Researcher: The target is a threonine dehydratase sequence from Bacillales, rich in acidic side chains with greasy ones scattered among them. A nanobody has to cover the greasy parts without burying charges unpaired.

The target reads: MEFSLCSFDGALPVEVTIDEDNGRYMIRKSDTSGEFFNSPFELIAWVKAHFQEDDFCDPQEFKAMISQLSEYENAS

The starting binder reads: QVQLQESGGGSVQPGGSLTLSCAASGYTDDNINYGWFRQAPGKENEGVAAIVVATGTTTYADSVKGRFTISRDNAKDTVYLRMNSLKPEDTAIYYCASWPSNPYRIGIEYYWGQGTQVTVSS

Predicted starting complex, target first:
Amino acid sequence: MEFSLCSFDGALPVEVTIDEDNGRYMIRKSDTSGEFFNSPFELIAWVKAHFQEDDFCDPQEFKAMISQLSEYENAS
Amino acid sequence: QVQLQESGGGSVQPGGSLTLSCAASGYTDDNINYGWFRQAPGKENEGVAAIVVATGTTTYADSVKGRFTISRDNAKDTVYLRMNSLKPEDTAIYYCASWPSNPYRIGIEYYWGQGTQVTVSS
């Protein structure tokens, strides 16, 4: 499960990765810096605490990502 | 080939206005977004405004809300950034960009113009 979103914080997209097969849970921010997590739940909590829809170029794409992450969290 | 060409940059005094234009060509798909980004000397690039072509939705960075307006002329494939109440901190190279409307796509491919200089001198 991967997302790539336009953010106002920089010229590069924000990328959110949940790769269960390789145990990779990471966020690449618009400045190319990264956040790494030990579980998908820690990543999802971080996203919900640190990102808001008005940080992103298309609020509907952000809402869709949050919905997908919440479904993932509930199914796990 | 996707091509983006900015124009309308220049020098103005604080409180002045400018309108930037971005002529787009080479697109065959209506599922695209346009945006303006800027880079000031010694600073990182930042997003300024975006428009979702499919819905007409516009969004703005907090630093420009109420002063800048993004719009699109569908007949001319041209995107505009109307900048009012300009401040010295708005001084930057402004870039037009486009990308597909698909949040599930790995590695959004941005297309960029060459940039146009905006200078607001005090």
């Amino acid at each position: 499960m991967e997302f790539s979103l336009c953010s106002f914080d920089g010229a590069l997209p924000v990328e959110v990765t949940i790769d269960e097969d390789n145990g990779r849970y990471m966020i690449r921010k618009s400045d190319t810096s990264g956040e790494f997590f030990n579980s998908p739940f820690e990543l999802i909590a971080w996203v919900k605490a640190h990102f808001q829809e008005d940080d992103f170029c298309d609020p509907q794409e952000f809402k869709a990502m949050i919905s997908q992450l919440s479904e993932y969290e509930n199914a796990s | 080939q996707v091509q983006l060409q900015e124009s309308g940059g220049g020098s103005v005094q604080p409180g002045g206005s400018l309108t930037l234009s971005c002529a787009a060509s080479g697109y065959t798909d209506d599922n695209i977004n346009y945006g303006w980004f800027r880079q000031a000397p010694g600073k990182e690039n930042e997003g300024v405004a975006a428009i979702v072509v499919a819905t007409g939705t516009t969004t703005y960075a907090d630093s420009v809300k109420g002063r800048f307006t993004i719009s699109r002329d569908n007949a001319k494939d041209t995107v505009y950034l109307r900048m009012n109440s300009l401040k010295p901190e708005d001084t930057a190279i402004y870039y037009c960009a486009s990308w597909p409307s698909n949040p599930y796509r790995i590695g959004i491919e941005y297309y960029w113009g060459q940039g146009t200089q905006v200078t607001v001198s005090s």

Modeller: Every structure and binding outcome here is a prediction from modelled interfaces, not a measurement. Numbering runs sequentially along each chain, not by an antibody scheme. Each round changes the template, our best binder so far, initially the starting design.

Researcher: I'm thinking about Y110A, in the binder's CDR3. Worth it?

Modeller: Probably not; binding is predicted to fall. The starting design has no reliable placement on the target, and trimming this ring to a methyl doesn't supply one, so contacts can't explain the drop.

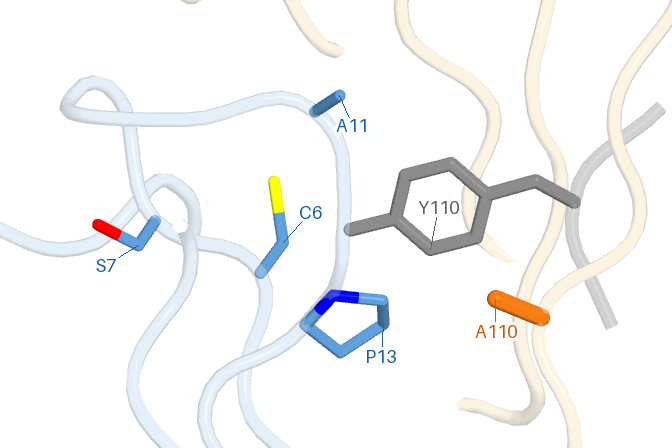
Y110A near target C6, S7, A11 and P13, with the old side chain gray, the new one orange and target residues blue. Here and below, any dashes link polar atoms that lie close in one sampled model; a bond that most other predictions lack is treated as absent in the text.

Researcher: Would ordering S101D, also in CDR3, give me a better binder?

Modeller: No, a worse one, by prediction. Neither version docks convincingly. Extra negative charge may be unwelcome on an acidic target, but that is only an inference.

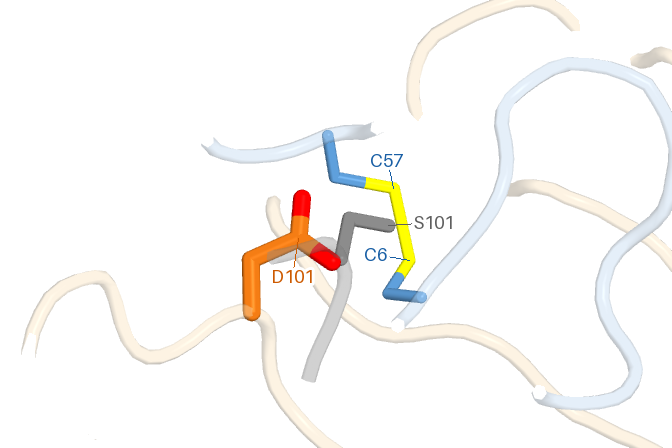
S101D near target C6 and C57, with the old binder laid onto the new pose.

Researcher: Does Y104F, in CDR3, hold the target more firmly?

Modeller: Yes, more firmly in the model. A credible pose appears, with the binder's F104 against target F3 and Q68. Removing the hydroxyl plausibly lets the ring settle there without the cost of burying a polar group. This becomes the template.

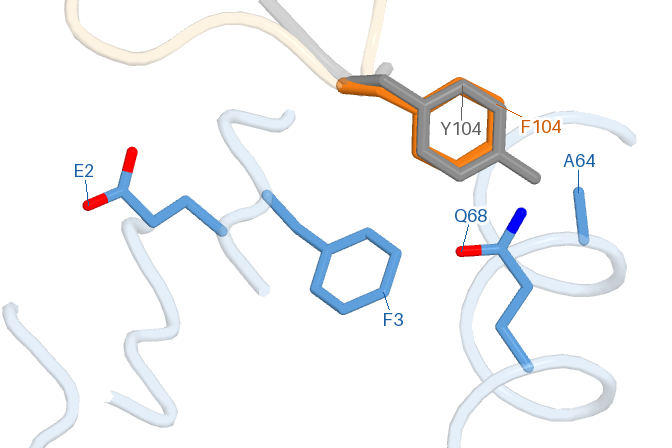
Y104F with target E2, F3, A64 and Q68.

Researcher: Is T59Y+I108L worth making?

Modeller: Probably not; predicted binding falls sharply. In the template, CDR2's T59 lies against target F8, C57 and P59 and hydrogen-bonds to the C57 backbone. CDR3's I108 touches target S4, L5 and P13, its backbone bonding to S4. The variant loses its defined pose. Tyrosine may be too large for the threonine's niche, but this pair can't assign blame.

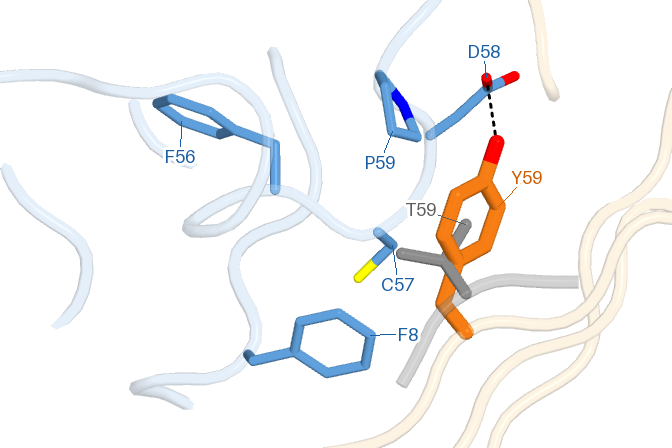
T59Y with target F8, F56, C57, D58 and P59.

Researcher: Would W99I, in CDR3, be a better binder to order?

Modeller: No, a far worse one is predicted. The binder's tryptophan covers target C6 and C57, and with isoleucine the docking becomes uncertain. A broad, flat ring probably suits those cysteines better than a short, branched chain.

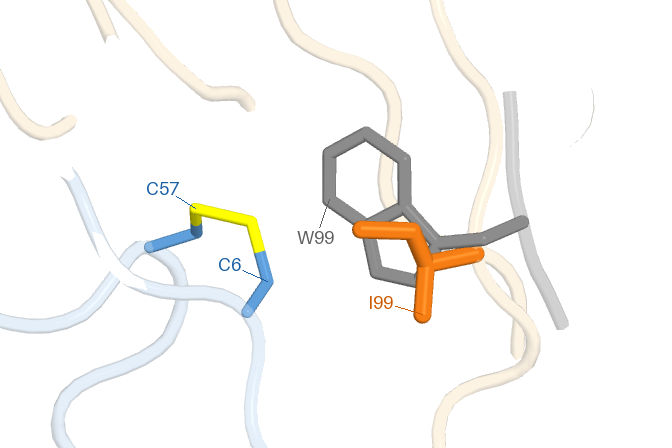
W99I with target C6 and C57.

Researcher: I'm curious whether Y110F tightens the grip.

Modeller: No, the predicted grip is much weaker. The binder's Y110 rests on target C6, A11 and L12, while phenylalanine leaves no dependable pose. That suggests the hydroxyl matters here, although no hydrogen bond to the target explains why.

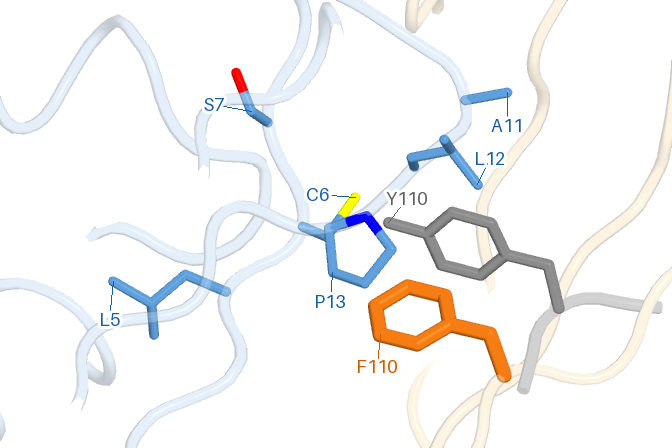
Y110F beside the target stretch from L5 to P13.

Researcher: What about I106L, in CDR3? Worth it?

Modeller: Probably, yes; a gain is predicted. Isoleucine only grazes target E2 and S4, whereas leucine lies against E2 and E15. Branching farther from the backbone may help it reach the carbon stems of those glutamates. The binder's R105 gains a backbone-to-backbone hydrogen bond with target S4, while its I108 loses its bond to S4 and its contact with L5. The template now includes L106.

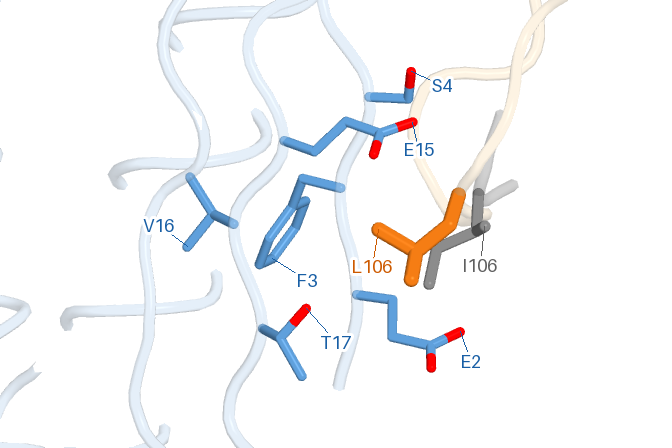
I106L with target E2, S4, E15 and T17.

Researcher: Would ordering S101K+Y110D improve on that?

Modeller: No, the prediction is much worse. The binder's S101 brushes target E61, and its Y110 covers target C6, A11 and P13. With both changed, no convincing pose remains. Lysine might look suited to E61, but aspartate puts a charge where a ring covered nonpolar surface. Their effects can't be separated.

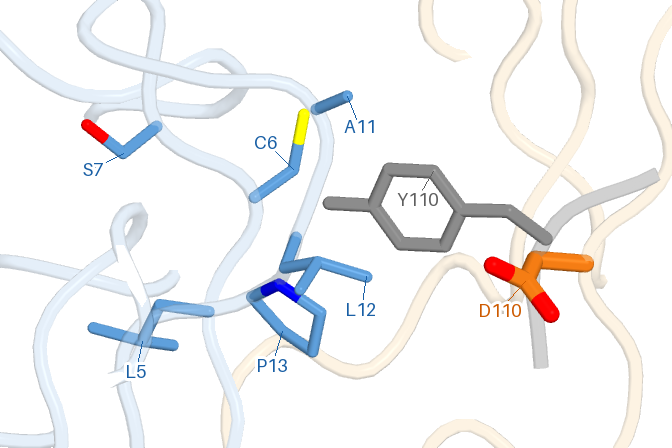
Y110D near target C6, A11, L12 and P13, with the variant laid onto the earlier design's pose.

Researcher: Does N33R, in CDR1, leave the target more firmly bound?

Modeller: No, far less firmly, as modelled. The binder's asparagine makes only glancing contact with target E61. Arginine looks like a natural partner for an acid, yet this variant has no settled placement, and the contacts don't say why.

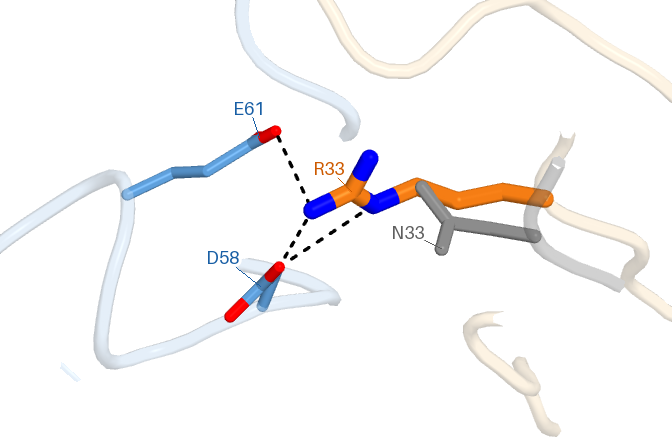
N33R with target D58 and E61.

Researcher: Is F104V+L106I worth a try?

Modeller: Probably not; binding is expected to fall. The binder's F104 touches target F3, A64 and Q68, but valine keeps no steady contact. Isoleucine at 106 gives up target E15 and only skims E2. Backbone bonds from binder R105 to target S4 and binder G107 to target E15 also go. The binder's I108 regains target S4 and L5, and its Y110 regains L12, evidently without compensating. Both changes seem to cost reach, though their shares are unknown.

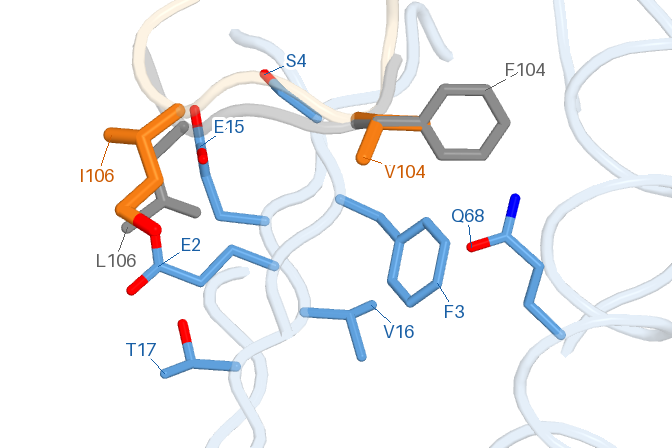
F104V+L106I with target E2, F3, E15 and Q68.

Researcher: Would A50L+P103H get me a better binder?

Modeller: No, a far worse one, according to the model. CDR2's A50 sits against target F8 and C57. CDR3's P103 touches target E61 and bonds backbone to backbone with S4. The variant can't be placed reliably. Leucine could crowd the first spot, or losing proline could loosen the loop, or both.

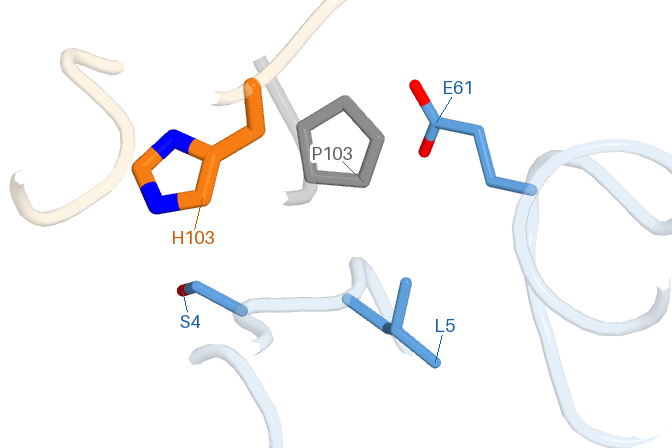
P103H with target S4, L5 and E61.

Researcher: Does W99S give a firmer hold?

Modeller: No, the computed hold is much weaker. The tryptophan's cover over target C6 and C57 goes, along with any clear pose. Since greasy isoleucine and polar serine both fare badly, I infer that the ring's size and shape count.

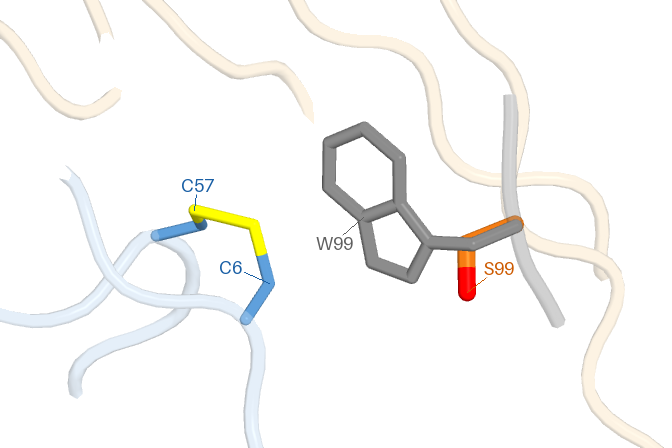
W99S near target C6 and C57, with the variant laid onto the earlier design's pose.

Researcher: I'm considering N33R+I108L. Worth it?

Modeller: Probably, yes; predicted binding improves. Where asparagine brushed target E61, the binder's R33 forms salt bridges with D58 and E61. Its L108 keeps isoleucine's contacts with target S4 and P13, adds L5 and C6, and bonds through its backbone to S4. Binder S101 also hydrogen-bonds to target E61, and binder Y110 reaches target L12.

N33R alone is predicted to hurt this same template, so leucine makes the difference, perhaps by seating CDR3 so that arginine can meet the acids. I108L alone is untested. Both carry forward.

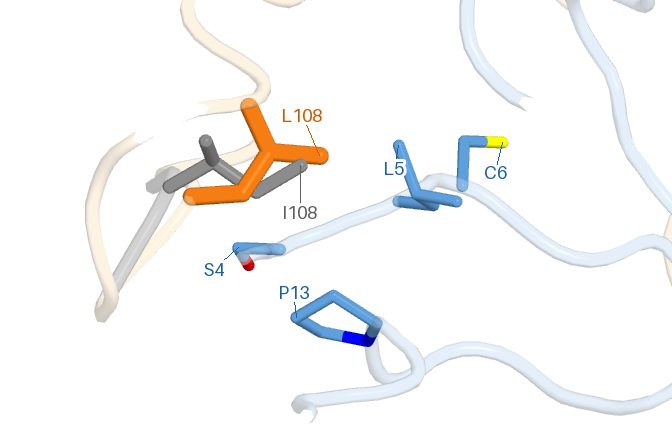
I108L with target S4, L5, C6 and P13.

Researcher: Should I order D29S, in CDR1, for a better binder?

Modeller: No, it is predicted to be far worse. Neither side chain touches the target steadily, yet the backbone bond between binder R105 and target S4 disappears. Aspartate may support the binder's loop shape, but direct contacts don't explain so large a loss.

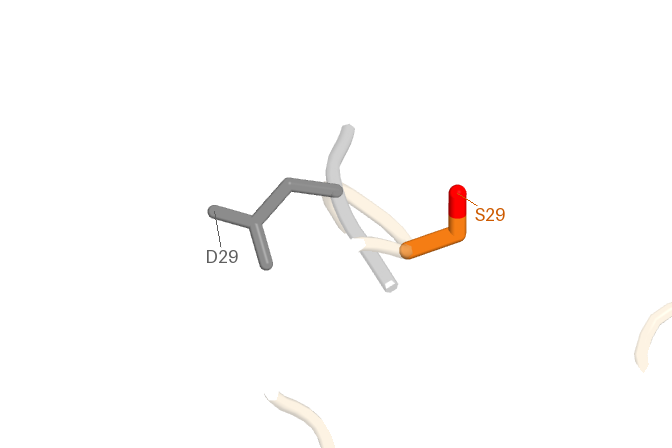
D29S, with no target residue close enough to draw.

Researcher: Does I32T+A54S+P100E bind more firmly than the template?

Modeller: Yes, more firmly, by prediction. These positions, in CDR1, CDR2 and CDR3 respectively, have no lasting target contact before or after, and binder R33 even loses its salt bridge to target E61. The contacts leave the gain unexplained, and no single change can take credit. All three enter the template.

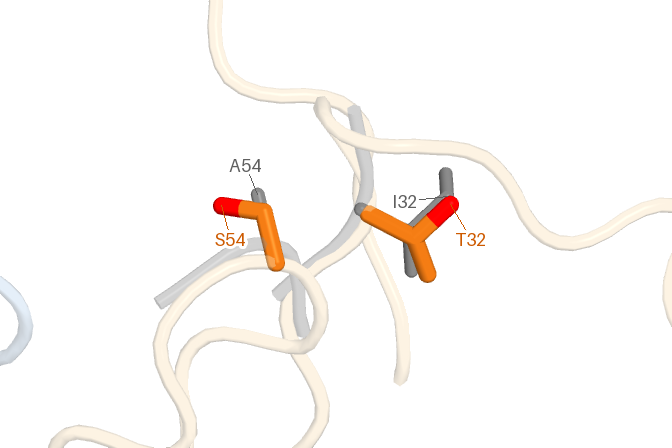
I32T and A54S, with no target residue close enough to draw.

Researcher: Is A50M+T59Y+Y110W worth making?

Modeller: Probably not; a steep fall is predicted. The binder's A50 and T59 fit against target F8 and C57, with T59 also touching P59 and bonding to the C57 backbone. Its Y110 spans target C6, A11, L12 and P13. Enlarging all three leaves no trustworthy pose. Crowding is plausible, but I can't single out a culprit.

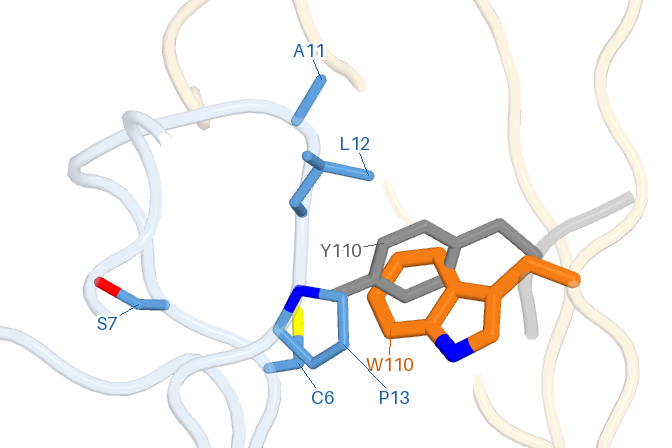
Y110W near target C6, A11, L12 and P13, with the variant laid onto the earlier design's pose.

Researcher: Would ordering R33S give me a better binder?

Modeller: No, a far worse one is expected. Serine loses arginine's salt bridge to target D58 and makes no steady contact. Binder N102 gains a backbone bond to target E61, but binder S101 loses its bond there, and binder L106 and G107 let go of target E15. In this template, the long, positive side chain seems to steady the wider interface.

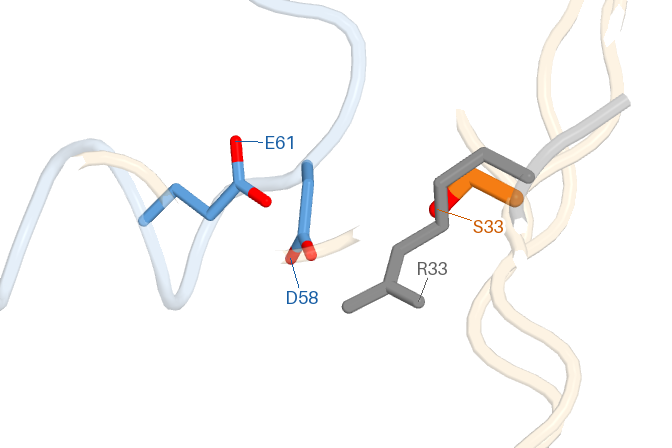
R33S with target D58 and E61.

Researcher: So which design comes out best?

Modeller: The one carrying I32T+N33R+A54S+P100E+Y104F+I106L+I108L. It is predicted to bind far better than the start, with a well-defined interface.

Its sequence is: QVQLQESGGGSVQPGGSLTLSCAASGYTDDNTRYGWFRQAPGKENEGVAAIVVSTGTTTYADSVKGRFTISRDNAKDTVYLRMNSLKPEDTAIYYCASWESNPFRLGLEYYWGQGTQVTVSS

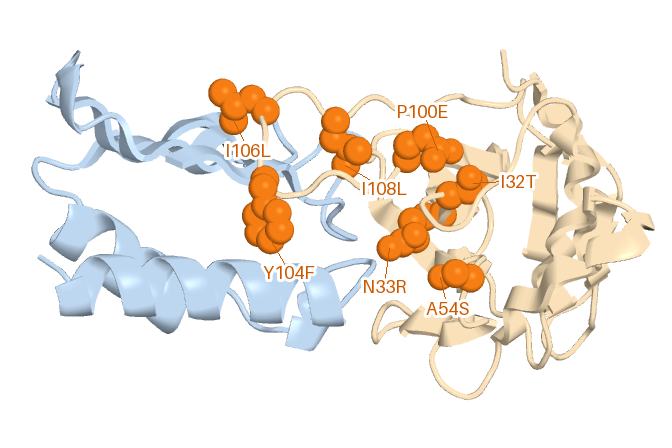
The final complex, with the target pale blue, the binder pale orange and side chains that differ from the start as orange spheres.

Researcher: What does this target want from a binder?

Modeller: The predictions favor a closely fitted, largely hydrophobic CDR3. That means tryptophan at 99 over target C6 and C57, phenylalanine at 104 against F3, A64 and Q68, and tyrosine at 110 across C6 and A11 to P13. Leucines suit 106, beside target E2 and E15, and 108, beside L5, C6 and P13. Backbone bonds from binder P103 and L108 to target S4, and from binder G107 to target E15, secure the loop.

For the acids, they favor arginine at 33 facing target D58, provided leucine is at 108, with binder S101 bonding to target E61. Small residues at binder 50 and 59 fit against target F8 and C57.

The framework contributes too, though no round tests it. Binder F37, N45 and W112 meet target A11, binder G47 and A61 meet F8, and binder K65 pairs with D54, despite the like charge of binder D62 nearby.

The predictions argue against shrinking the ring at binder 99, replacing Y110 or removing D29. Bulk at 50 or 59 and the loss of F104 or P103 also look risky, though that evidence comes from combined changes.